# Redesigning a minibinder against translation initiation factor 1A

The target is translation initiation factor 1A: MYKPRSQGKRKPAQAGGEVTRVRTPRRGDGEILGTVTKLLGASHLNVVCMDGVTRMCRIKGTMKKRTWIREGDIVIVVPWEIQEDKADVVYRYTGPQADWLRQKGYLSAPGS

The starting binder is: GLSPRERYRRMNMAERIQFVRDFLRMEEDFLRTLRERPGAMSPGEVARQDAILGEYWDVLRDEFQADVRELRRQQQ

A model of the two together, with the target as the first chain:
Amino acid sequence: MYKPRSQGKRKPAQAGGEVTRVRTPRRGDGEILGTVTKLLGASHLNVVCMDGVTRMCRIKGTMKKRTWIREGDIVIVVPWEIQEDKADVVYRYTGPQADWLRQKGYLSAPGS
Amino acid sequence: GLSPRERYRRMNMAERIQFVRDFLRMEEDFLRTLRERPGAMSPGEVARQDAILGEYWDVLRDEFQADVRELRRQQQ
Repeated sequence: MYKPRSQGKRKPAQAGGEVTRVRTPRRGDGEILGTVTKLLGASHLNVVCMDGVTRMCRIKGTMKKRTWIREGDIVIVVPWEIQEDKADVVYRYTGPQADWLRQKGYLSAPGS
Repeated sequence: GLSPRERYRRMNMAERIQFVRDFLRMEEDFLRTLRERPGAMSPGEVARQDAILGEYWDVLRDEFQADVRELRRQQQ
């Protein structure tokens, strides 16, 4: 039986103090942080992104268990080159990881 | 026949851009149906359509973004 907790590369958040390598958005790849505001069904959701744009986004088909993404979750999206109000979700942060981002100032909106 | 990824790889860049635009329109229509006409599609039909769109989305996620970045690099 395969257990995700012990596969070695990544553990589920087992303690609030063990967030050590939090991915940050890569601006060269067009990545933007955002907050999920609404689940639209069928792998689609709305994200209010840190650039102020609300985008309709789709998650990867292999992540069709959308119970991993909830309203309020922090995600990385990549806007589509030909339609920038649409984006692809490329990463979802756990609660502890989002807390780390908040503590480090990555989630501070302009003027916060 | 050819997989969505194999079909995509045989397209030139203009065809790829149009294919993505057509796909996005299909997704918007699908979502509008779910939101505005609940019950027009059975749960099985919704799941099947989502899976089909997901296969194409995987190709576009993995291939199209890289193609656009390469095109921009060449235009520098």

Nothing here was measured; all structures and binding outcomes are computed predictions.

## p.Leu34Gln, p.Leu53Ile, p.Arg61Gln and p.Gln65Val

Binder Leu34, on helix 2, grazes target Ala42. On helix 3, Leu53 grazes target Arg58, Arg61 meets target Lys60 and salt-bridges Asp88, and Gln65 skims the target's Trp80 loop. Would this variant be preferred over the starting design?

Yes, it is predicted to bind far better and becomes the reference, the design subsequent trials build on. The binder shifts: its Gln61 hydrogen-bonds to target Trp80, and its Val65 rests against target Glu81 and Ile82. Closer loop packing may help, but no substitution earns individual credit.

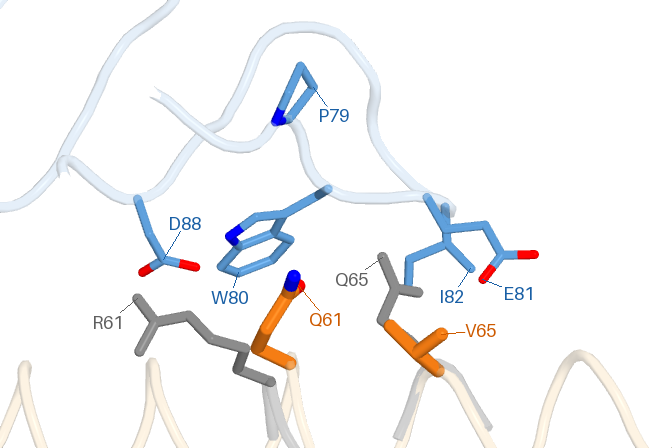
Binder p.Arg61Gln and p.Gln65Val (old side chains gray, overlaid on the new pose; new ones orange) near target Trp80, Ile82 and Asp88 (blue). Only one of the repeated predictions is pictured each time, with dashes for its possible hydrogen bonds; only those that persist from model to model count as bonds in the text.

## p.Gln61Arg

Binder Gln61 hydrogen-bonds to target Trp80. Does restoring arginine make it bind less well?

No, predicted binding improves, and this becomes the reference. Arg61 lies against target Trp80 and salt-bridges target Asp88, suggesting that its long, positively charged side chain serves both neighbors.

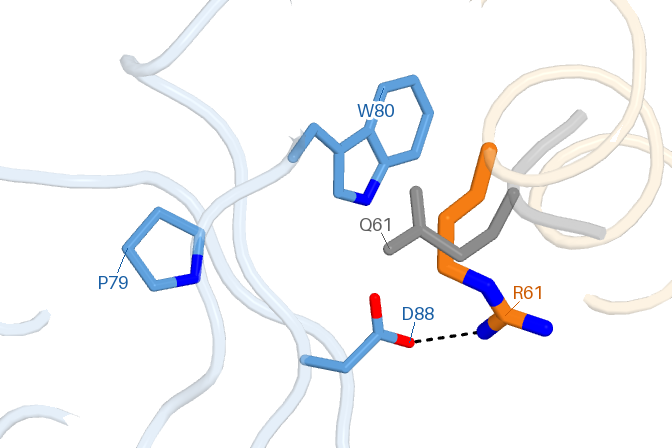
Binder p.Gln61Arg beside target Trp80 and Asp88.

## p.Glu27Asp and p.Ile53Leu

Binder Glu27, on helix 2, hydrogen-bonds to target His44 and pairs with target Lys86; binder Ile53 brushes target His44 and Arg58. What is the outcome of these conservative substitutions?

A large predicted reduction in binding, so the reference stays. Asp27 keeps the hydrogen bond but pairs with target Arg58, and the binder shifts. The shorter side chain may contribute, though this trial cannot separate the substitutions.

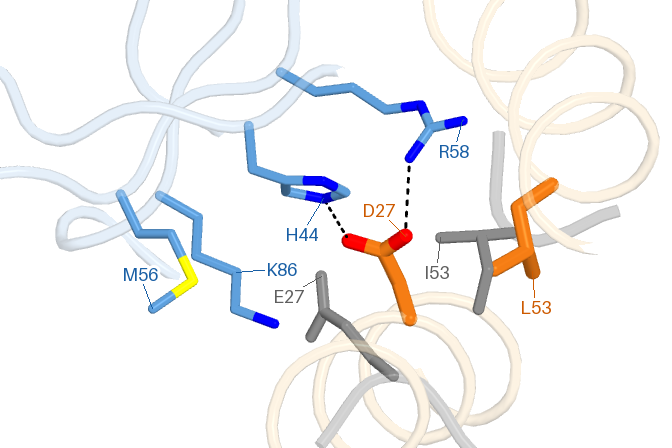
Binder p.Glu27Asp and p.Ile53Leu with target His44, Arg58 and Lys86.

## p.Glu27Tyr

Binder Glu27 also lies against His44, on a target strand. Would tyrosine be a step backward?

Yes, modelled binding worsens greatly, and the binder cannot be placed reliably. The ring may be too bulky here.

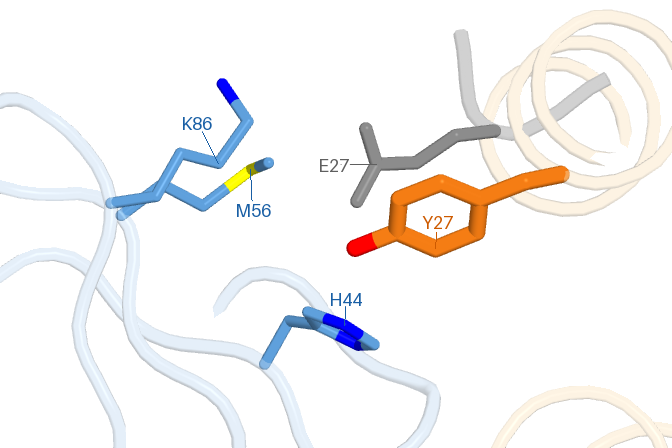
Binder p.Glu27Tyr near target His44, Met56 and Lys86.

## p.Glu27Gln, p.Phe30Tyr, p.Ile53Val and p.Arg69Glu

Binder Glu27 and, lightly, Ile53 meet target His44; binder Phe30 covers target Ala42, and binder Arg69 pairs with target Glu81. How does this variant's affinity compare with the reference?

It falls far short in the prediction, with no dependable binding arrangement. Losing the charges behind the salt bridges at binder positions 27 and 69 could matter, and Glu69 might repel target Glu81, but neither cause is isolated.

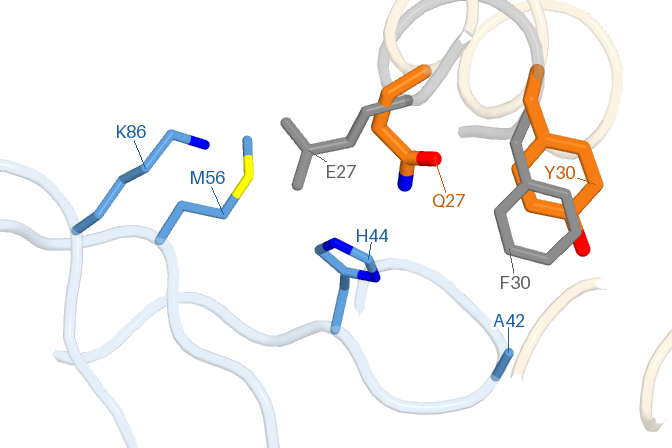
Binder p.Glu27Gln and p.Phe30Tyr, overlaid on the earlier pose, near target Ala42, His44 and Lys86.

## p.Arg61Ile

Binder Arg61 spans target Trp80 and Asp88. What is the net effect of isoleucine?

A large computed loss in binding, leaving placement uncertain. Short, branched and uncharged, isoleucine cannot replace the salt bridge, which probably explains the loss.

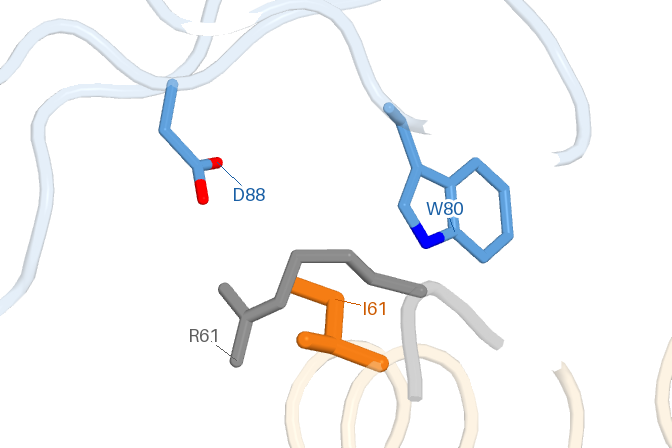
Binder p.Arg61Ile beside target Trp80 and Asp88.

## p.Leu24Gly, p.Phe30Ile, p.Asp50Thr and p.Arg61Ile

Binder Leu24 skims target Lys86, Phe30 covers target Ala42, Asp50 bonds to target Ser43 and Arg58, and Arg61 pairs with target Asp88. Would this variant be preferred?

No, the reference is predicted to bind far better, and no trustworthy complex emerges. Since p.Arg61Ile is damaging alone, this trial says little about its companions.

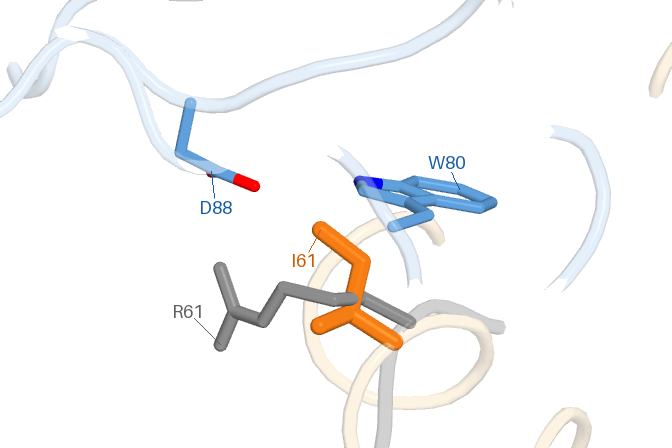
Binder p.Arg61Ile, overlaid on the earlier pose, near target Trp80 and Asp88.

## p.Ile53Leu and p.Val65Gln

Binder Ile53 brushes target His44 and Arg58, while binder Val65 rests on target Glu81 and Ile82. Does this variant bind less well?

Yes, far less well in the prediction. Leu53 has no consistent contact, Gln65 only grazes target Glu81, and binder Trp57 leaves target Cys57. Looser packing may be responsible, without implicating either substitution alone.

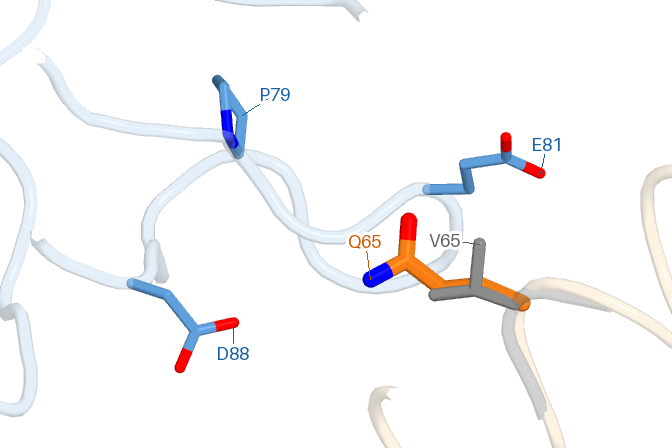
Binder p.Val65Gln near target Pro79, Glu81 and Asp88, with the old binder overlaid on the new pose.

## p.Glu27Pro

Binder Glu27 makes polar bonds to target His44 and Lys86. What is the outcome of putting proline in this helix?

No meaningful shift in predicted binding, so glutamate stays. Pro27 still nestles against His44, while binder Glu28 takes over the Lys86 salt bridge and meets target Met56. That neighbor may compensate for the lost bonds.

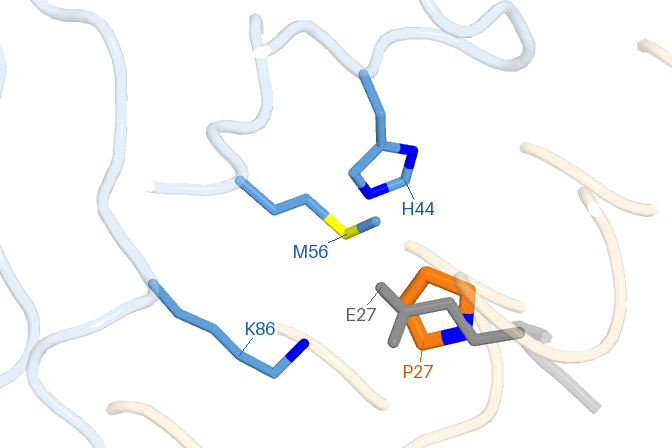
Binder p.Glu27Pro with target His44, Met56 and Lys86.

## p.Leu24Glu and p.Val65Gln

Binder Leu24, on helix 2, skims target Lys86, and binder Val65 contacts target Glu81 and Ile82. Would this pair be a step backward?

No, it is a predicted step forward, and both enter the reference. Glu24 only grazes target Gln83, but Gln65 lies along the target loop, hydrogen-bonding to the backbone of Ile82 and Gln83 and to the Gln83 side chain. These bonds plausibly help. The same glutamine lacks them when paired with p.Ile53Leu, so context seems to matter.

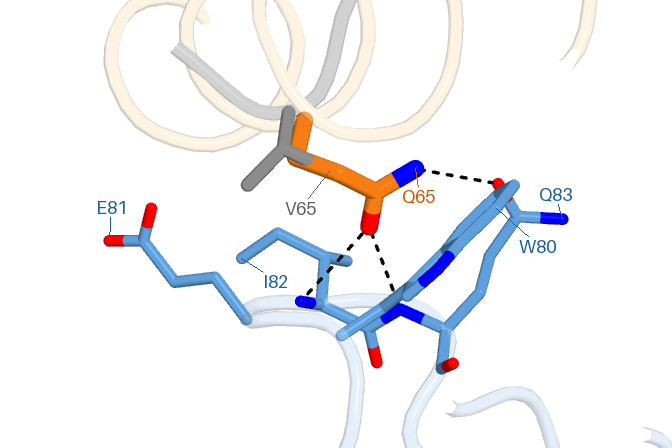
Binder p.Val65Gln beside target Trp80, Ile82 and Gln83.

## p.Glu27Tyr, p.Trp57Ala, p.Leu60Ile and p.Arg61Asn

Binder Glu27 engages target His44. Binder Trp57, Leu60 and Arg61 surround target Trp80, with Trp57 also covering target Met56 through Arg58. How does this variant compare in affinity?

Its computed affinity falls far below the reference, and its position is unresolved. Removing the broad tryptophan ring probably costs packing, although p.Glu27Tyr alone already causes a large loss.

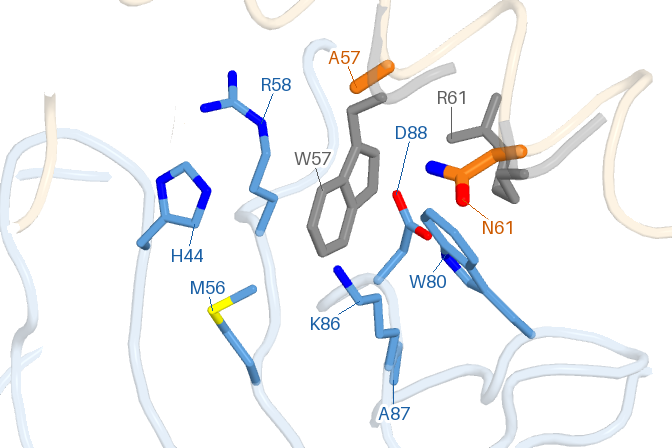
Binder p.Trp57Ala and p.Arg61Asn, overlaid on the earlier pose, near target Arg58, Trp80 and Asp88.

## p.Leu31Tyr

Binder Leu31, on helix 2, sits against target Leu40 and His44. What is the net effect of tyrosine?

A net loss in predicted binding. Tyr31 trades target Leu40 for Met56 and hydrogen-bonds to His44, while binder Glu27 loses its own bond to that histidine. The new bond apparently displaces an existing one, at the expense of leucine's packing.

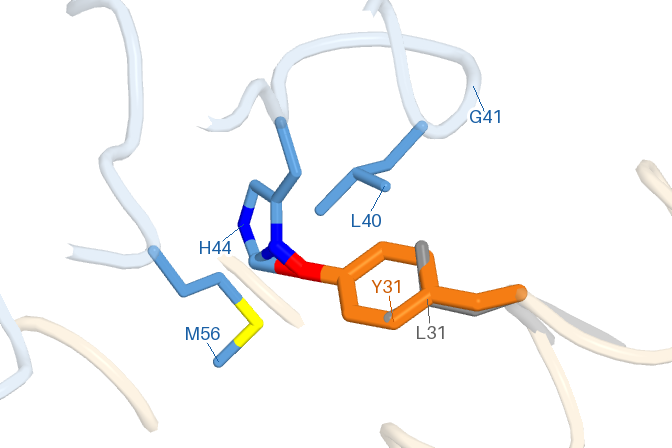
Binder p.Leu31Tyr with target Leu40, His44 and Met56.

## p.Arg37Asn, p.Met41Leu, p.Ile53Leu and p.Phe64Tyr

Binder loop residues Arg37 and Met41 make no lasting target contact. Binder Ile53 brushes target His44 and Arg58, and binder Phe64 skims target Gln83. Would this variant be preferred?

No; neither design is predicted to bind better, and the reference stands. The new side chains remain equally peripheral, which likely explains the tolerance, even of Leu53.

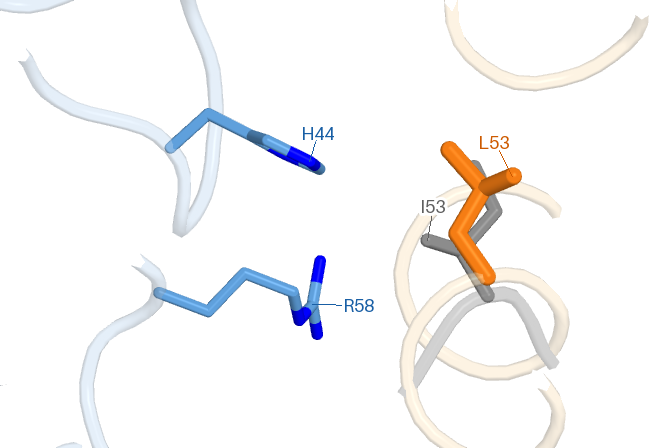
Binder p.Ile53Leu near target His44 and Arg58.

## p.Gln65Ile

Binder Gln65 hydrogen-bonds to target Ile82 and Gln83. Does the isoleucine variant bind less well?

Yes, modelled binding weakens. Ile65 contacts target Glu81 and Ile82, but its side chain cannot hydrogen-bond. This isolated substitution supports a role for glutamine's amide.

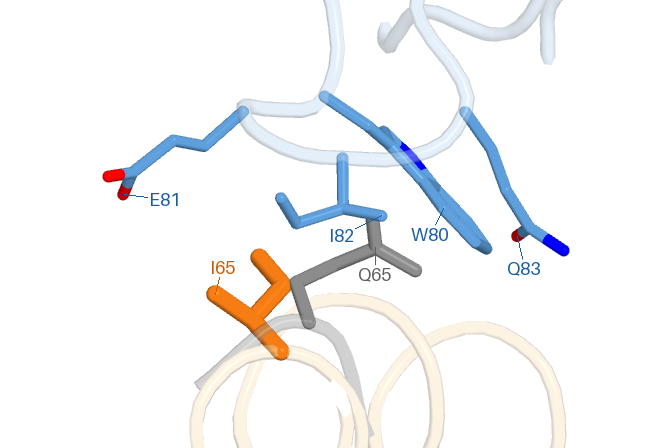
Binder p.Gln65Ile beside target Glu81, Ile82 and Gln83.

## p.Ile53Trp

Binder Ile53 only just reaches target His44 and Arg58. Would tryptophan be a step backward?

Yes, predicted binding worsens. Trp53 presses against target Ala42 and His44, but binder Asp50 loses its packing with Ala42, as does binder Gln34 with target Gly41. The ring may crowd out its neighbors.

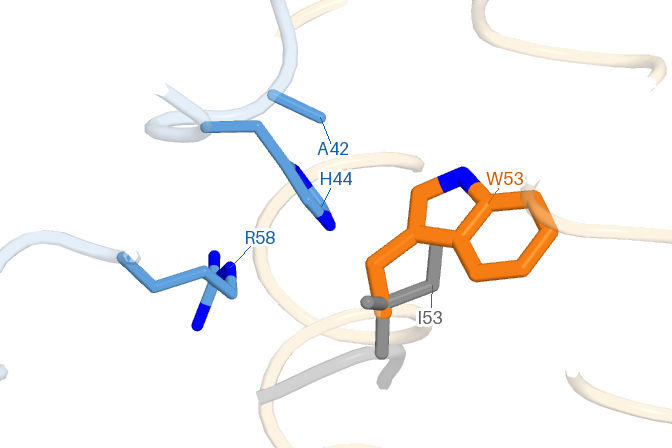
Binder p.Ile53Trp with target Ala42, His44 and Arg58.

## p.Ile53Val

Binder Ile53 still sits lightly by target His44 and Arg58. How does the smaller valine compare?

It closely matches the reference in expected affinity, so isoleucine stays. Val53 keeps the same light contacts, suggesting that isoleucine's extra carbon adds little.

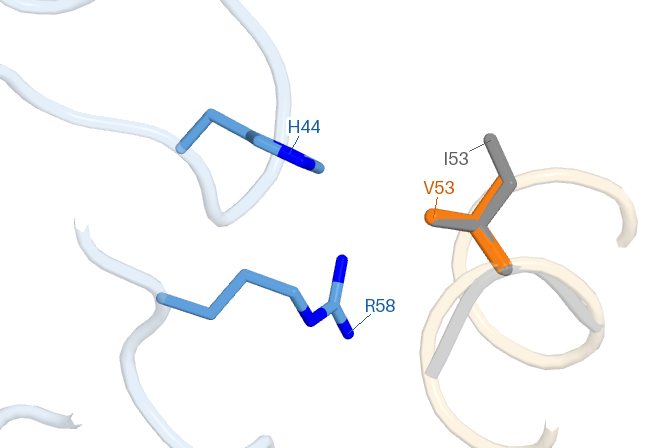
Binder p.Ile53Val near target His44 and Arg58.

## The design with p.Leu24Glu, p.Leu34Gln and p.Leu53Ile

The best design overall, from the tenth trial, is predicted to bind far better than the start: GLSPRERYRRMNMAERIQFVRDFERMEEDFLRTQRERPGAMSPGEVARQDAIIGEYWDVLRDEFQADVRELRRQQQ

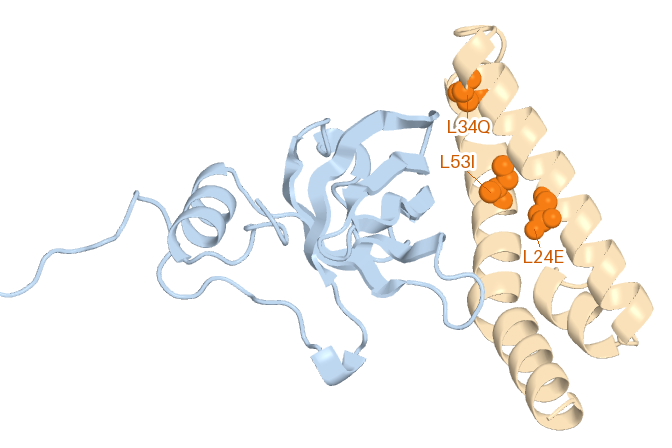
The final complex, with the target pale blue, the binder pale orange, and p.Leu24Glu, p.Leu34Gln and p.Leu53Ile as orange spheres.

On binder helix 3, the predictions favor a long, positive Arg61 for target Asp88 and a hydrogen-bonding Gln65 for the target's Ile82–Gln83 loop, both supported by single substitutions. The modelled interface also uses aromatic Trp57 and aliphatic Leu60 against target Trp80, acidic Asp50 against target Ser43 and Arg58, and basic Arg69 against target Glu81, though none is tested alone.

On binder helix 2, they favor aliphatic Leu31 and acidic Glu27 beside target His44, with proline tolerated at 27, while Phe30 covers target Ala42. Binder position 53 suits a modest aliphatic side chain such as isoleucine or valine. The predictions argue against bulky aromatics at binder positions 27, 31 and 53, and against trading the polar bonds at 61 or 65 for hydrophobic contact alone.